User: The target is the DUF4913 domain-containing protein from Actinomycetaceae.

Target sequence: MSNEEQTPDLYYPTVDVFVRSFLVRIYERALPKGRMTWCPQWWKHDEAVYRLQALWLAWEHMRVNDGPISSAQWLVSYADPIMTVLLDNDGPFKGCSVEGGHRDLRPHPDGELPCEVADPQAIAPRE

Starting antibody Fv: VH: QVQLVQSGAEVKKPGASVKVSCKASGYGFDQDSYHWVRQAPGQGLEWMGRIFPGLSAKKYAPRLQDRVTMTRDTSTSTVYMELSSLRSEDTAVYYCARTPQLRVPDVKQELYWGQGTTVTVSS VL: DVVMTQSPLSLPVTLGQPASISCKSSQSLLDDDGENLLNWFQQRPGQSPRRLIYKASNRDSGVPDRFSGSGSGTDFTLKISRVEAEDVGVYYCMQDDGTSFTFGQGTRLEIK

Expert: All structures and binding outcomes discussed here come from computational prediction, not measurement.

User: With each chain numbered sequentially, what does heavy A57→V do?

Expert: This mutant is predicted to bind worse than the start. Heavy A57, in CDR-H2, rests against target L10, whereas valine leaves the antibody without a reliable placement. Its branch next to the backbone may be hard to accommodate.

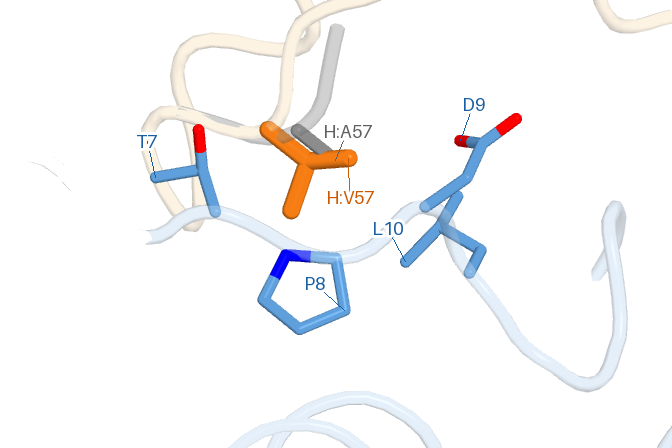
Heavy A57→V near target D9 and L10, with the old side chain gray, the new one orange and target residues blue. Here and below, any dashes link polar atoms that lie close in one sampled model; the text counts only contacts that most of the models share.

User: What about heavy R103→H?

Expert: The change is predicted to be neutral, so the start remains the current lead. Either CDR-H3 residue touches target T14 and makes a backbone hydrogen bond to target D16, suggesting that arginine's charge is dispensable. Heavy Q101 gains a hydrogen bond to the backbone of target P13, without evident benefit.

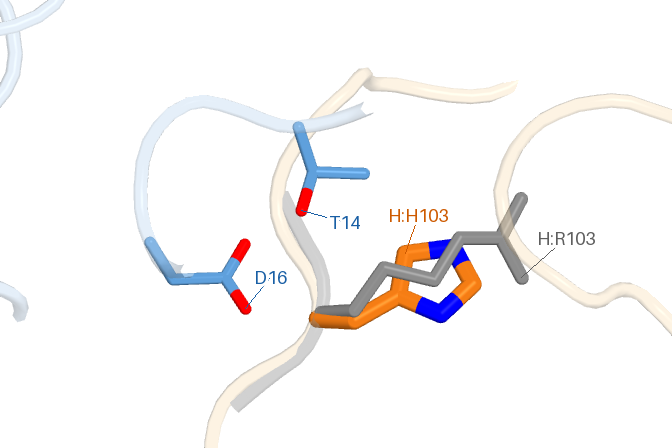
Heavy R103→H beside target T14 and D16.

User: And heavy Q101→L?

Expert: Predicted affinity decreases. Heavy Q101, in CDR-H3, lies against target W56 and shares a backbone-to-backbone hydrogen bond with target V15. Leucine yields no dependable binding arrangement. It could in principle make the same backbone bond, so glutamine's polar side chain probably matters.

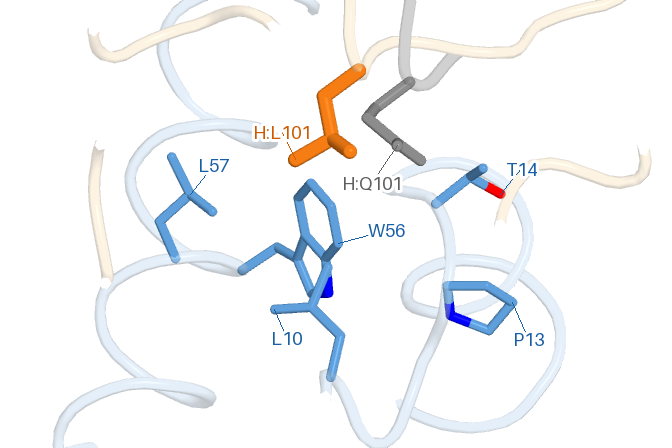
Heavy Q101→L with target P13, T14 and W56.

User: How does heavy V104→P fare?

Expert: It is predicted to bind more tightly and becomes the current lead. Valine, in CDR-H3, touches target D16 and W43. Proline keeps only the latter contact, and heavy L102 loses touch with target V15. These losses do not explain the gain, though proline's restricted backbone may favor a suitable loop shape.

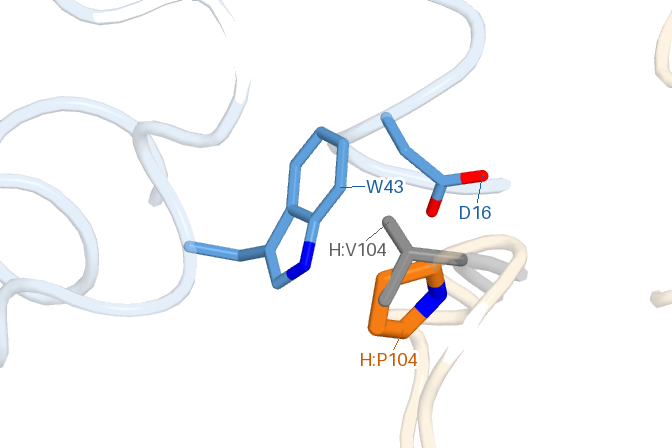
Heavy V104→P next to target D16 and W43.

User: What happens with light D32→E?

Expert: Predicted affinity is about the same, and aspartate stays. Light D32, in CDR-L1, only grazes target R20 in the current lead. The longer glutamate forms a salt bridge with it, but so does aspartate in the starting design, so the extra reach may add little.

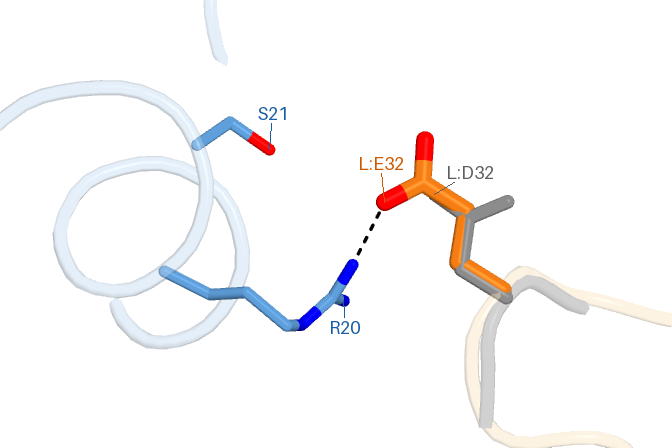
Light D32→E near target R20 and S21.

User: What about heavy R50→K?

Expert: Lysine is predicted to be tolerated, but is not carried forward. Both residues form a salt bridge from CDR-H2 to target D9, which suggests that either positive group can serve.

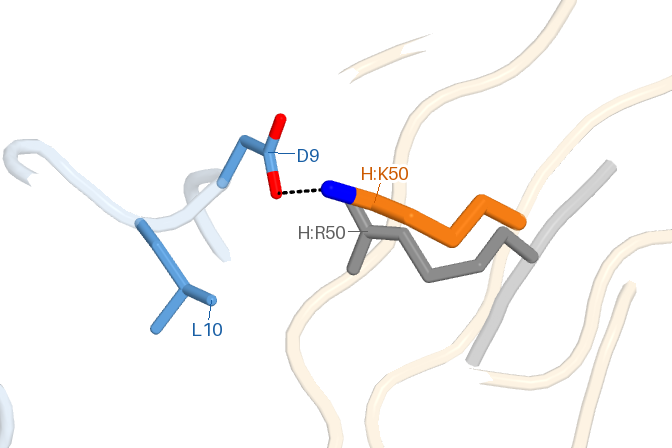
Heavy R50→K with target D9 and L10.

User: And heavy F52→M?

Expert: This change is predicted to be severely damaging. Heavy F52, in CDR-H2, nestles against a hydrophobic patch formed by target L10, W56 and L57. With methionine, the antibody's placement becomes uncertain. A flexible chain, although nonpolar, seems a poor substitute for a flat, rigid ring.

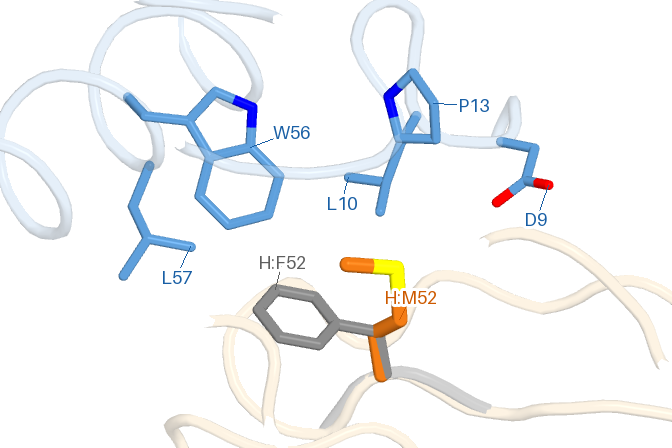
Heavy F52→M laid onto the earlier design's pose, with target L10, W56 and L57.

User: What does light D33→Y do?

Expert: Predicted affinity increases, and the change joins heavy V104→P in the current lead. Aspartate, in CDR-L1, lies against target R20 and forms a salt bridge with it. Tyrosine gives up that bridge, keeps the packing and donates a hydrogen bond to target D16. A neutral side chain plausibly suits this oppositely charged pair, since an acid attracts one but can repel the other.

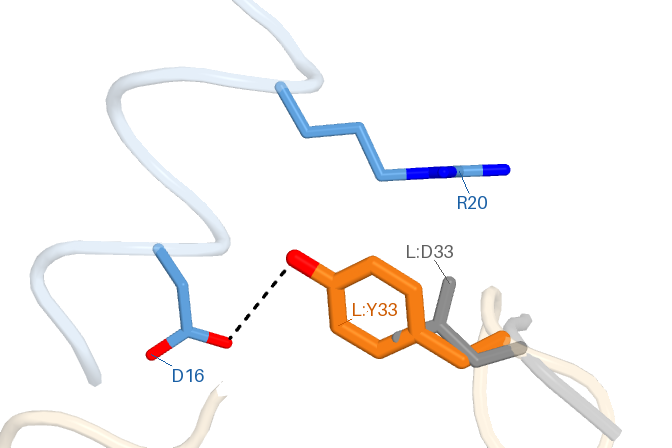
Light D33→Y beside target D16 and R20.

User: How about light G98→A?

Expert: Alanine is predicted to be advantageous and is added to the current lead. Both residues merely brush target P13 and T14 from CDR-L3. Heavy Q101 gains a hydrogen bond to the backbone of target P13, but that also appears with the neutral heavy R103→H, so it is a doubtful explanation. Alanine might instead steady its own loop.

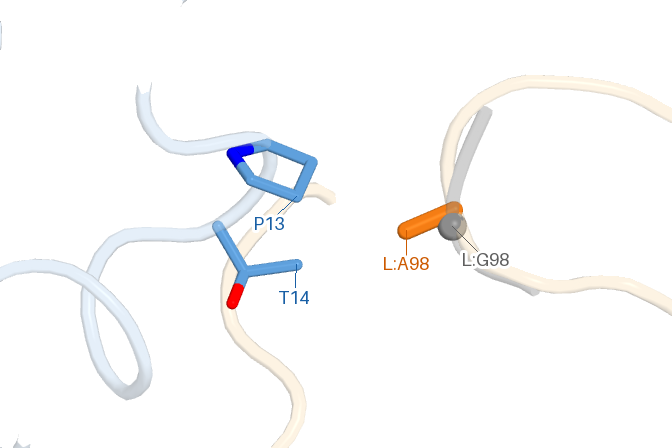
Light G98→A near target P13 and T14.

User: What happens with heavy A57→N?

Expert: The mutant is predicted to bind about as well, so alanine stays. Alanine now touches target D9 and L10. Asparagine keeps the L10 contact and hydrogen bonds to target T7 and the backbone of target P8. Heavy K58 and Y60 add backbone hydrogen bonds to target T7 and Q6, respectively, but heavy R50 loses its salt bridge, perhaps cancelling the gains. Since asparagine fits, valine's problem is more likely shape or hydrophobicity than size alone.

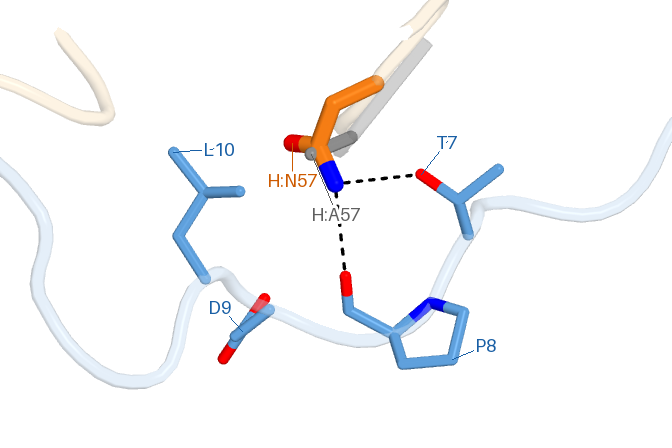
Heavy A57→N alongside target T7, P8, D9 and L10.

User: And heavy P105→L?

Expert: Predicted affinity decreases sharply. Both residues contact target W43 from CDR-H3, but with leucine the antibody sits differently. Heavy F52 and Q101 lose target W56, which heavy L102 now touches, and heavy Q101 loses its backbone bond to target V15. Proline probably holds the loop in a shape that supports the wider interface.

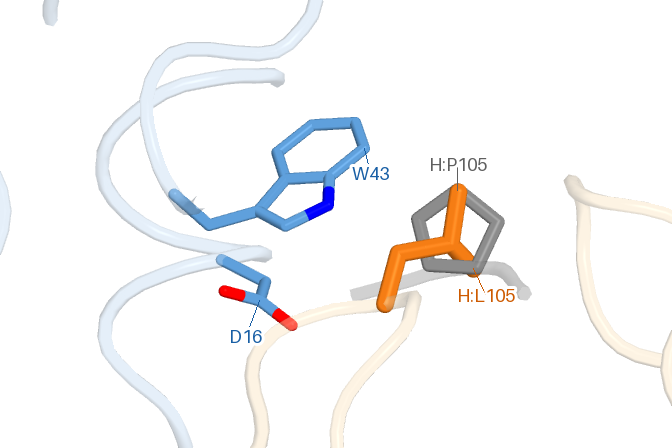
Heavy P105→L with target D16 and W43.

User: How does heavy L55→V compare?

Expert: It is predicted to be neutral, leaving the current lead unchanged. From CDR-H2, leucine spans target L57, E60 and H61 along a helix. The shorter valine reaches only H61, while heavy L102 regains target V15. Leucine's broader contact appears not to be essential.

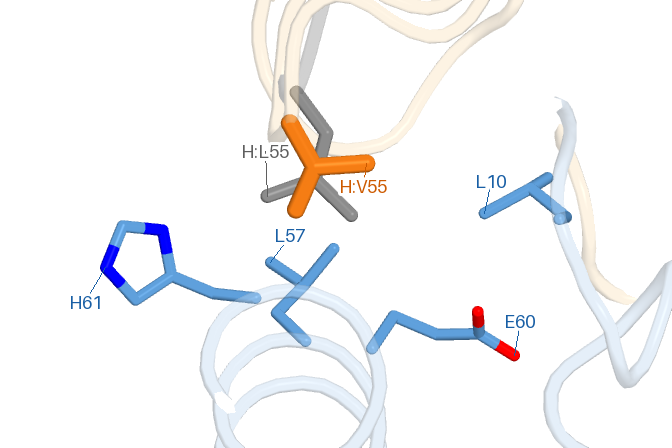
Heavy L55→V near target L57, E60 and H61.

User: What about heavy F52→L?

Expert: This mutant is predicted to bind more weakly. Leucine keeps target W56 but loses target L10 and L57. The antibody shifts, bringing heavy Y27 and Q31 against target Y50 and breaking the heavy R50 salt bridge. Together with methionine, this suggests that hydrophobicity alone cannot replace the aromatic ring.

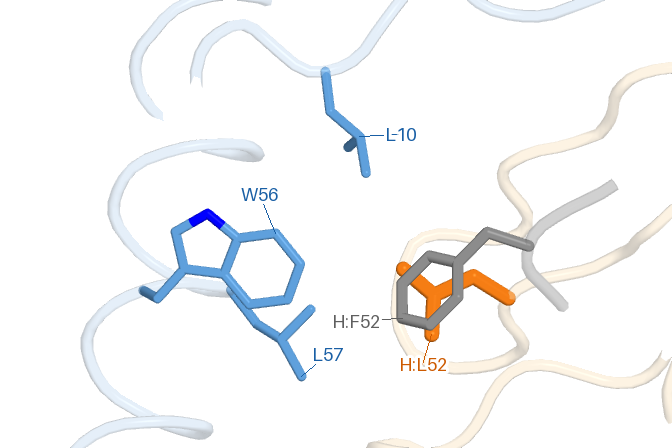
Heavy F52→L with target L10, W56 and L57.

User: What does heavy R50→V do?

Expert: The change is predicted to be strongly deleterious. Short, uncharged valine loses the salt bridge to target D9 and makes no consistent target contact. The antibody moves, taking heavy F52 away from target W56 and L57. Given that lysine is tolerated, a long, positive side chain probably helps position CDR-H2, although heavy A57→N suggests that other contacts can offset losing the bridge itself.

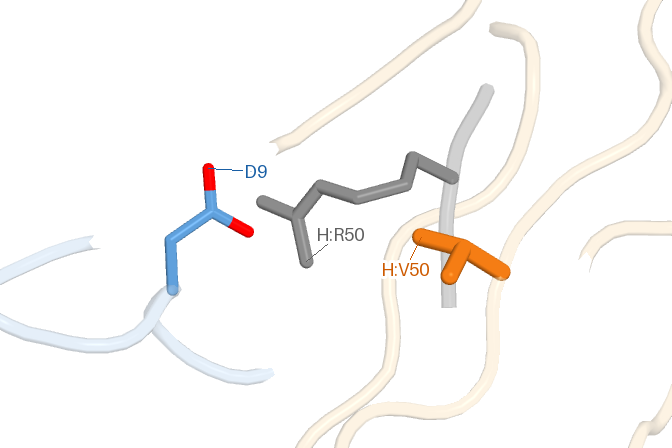
Heavy R50→V beside target D9.

User: And heavy L102→N?

Expert: Asparagine is predicted to be tolerated, and the current lead keeps leucine. In CDR-H3, leucine leans on target W42 and V49, while asparagine touches target V15 instead. A large hydrophobic side chain seems optional here.

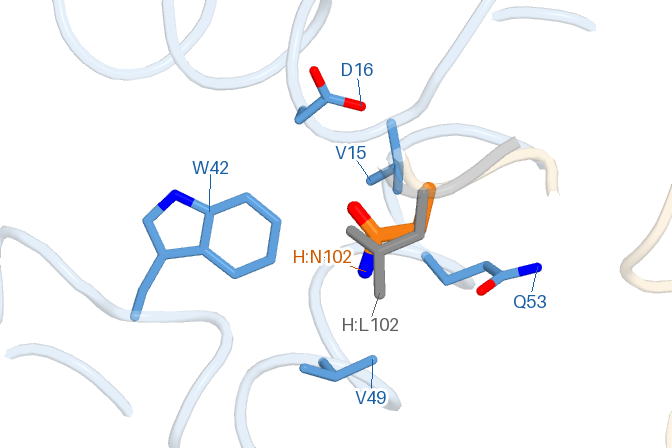
Heavy L102→N near target V15, W42 and V49.

User: Which design is best overall?

Expert: The mutant carrying heavy V104→P/light D33→Y/light G98→A is predicted to bind far better than the start, with moderate confidence in its modelled interface.

Its sequence is: VH: QVQLVQSGAEVKKPGASVKVSCKASGYGFDQDSYHWVRQAPGQGLEWMGRIFPGLSAKKYAPRLQDRVTMTRDTSTSTVYMELSSLRSEDTAVYYCARTPQLRPPDVKQELYWGQGTTVTVSS VL: DVVMTQSPLSLPVTLGQPASISCKSSQSLLDDYGENLLNWFQQRPGQSPRRLIYKASNRDSGVPDRFSGSGSGTDFTLKISRVEAEDVGVYYCMQDDATSFTFGQGTRLEIK

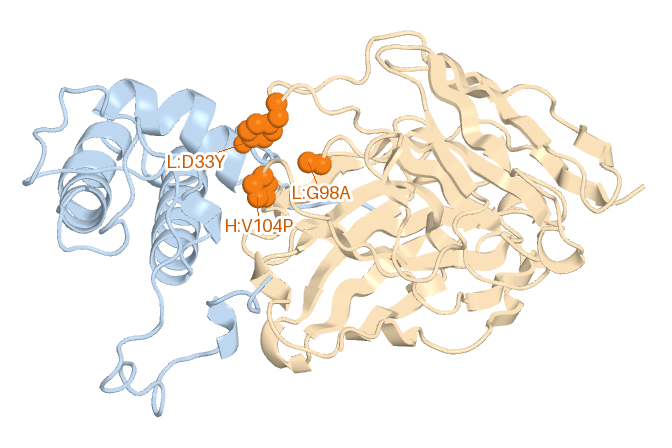
The whole final complex, with the target pale blue, the binder pale orange and side chains that differ from the start as orange spheres.

User: What does this target want from a binder?

Expert: The predictions favor an aromatic ring at heavy 52 against target L10, W56 and L57, and a long, positive side chain at heavy 50 facing target D9. In CDR-H3, they favor glutamine at heavy 101, meeting target P13, V15 and W56, and prolines at heavy 104 and 105 against target W43. On the light chain, they prefer tyrosine to aspartate at 33, where it engages target D16 and R20, and alanine to glycine at 98.

Heavy 55, 102 and 103 and light 32 each accept the one alternative tried, and heavy 57 accepts alanine or asparagine. The predictions argue against valine at heavy 50 or 57, leucine at heavy 101 or 105, and removing the ring at heavy 52.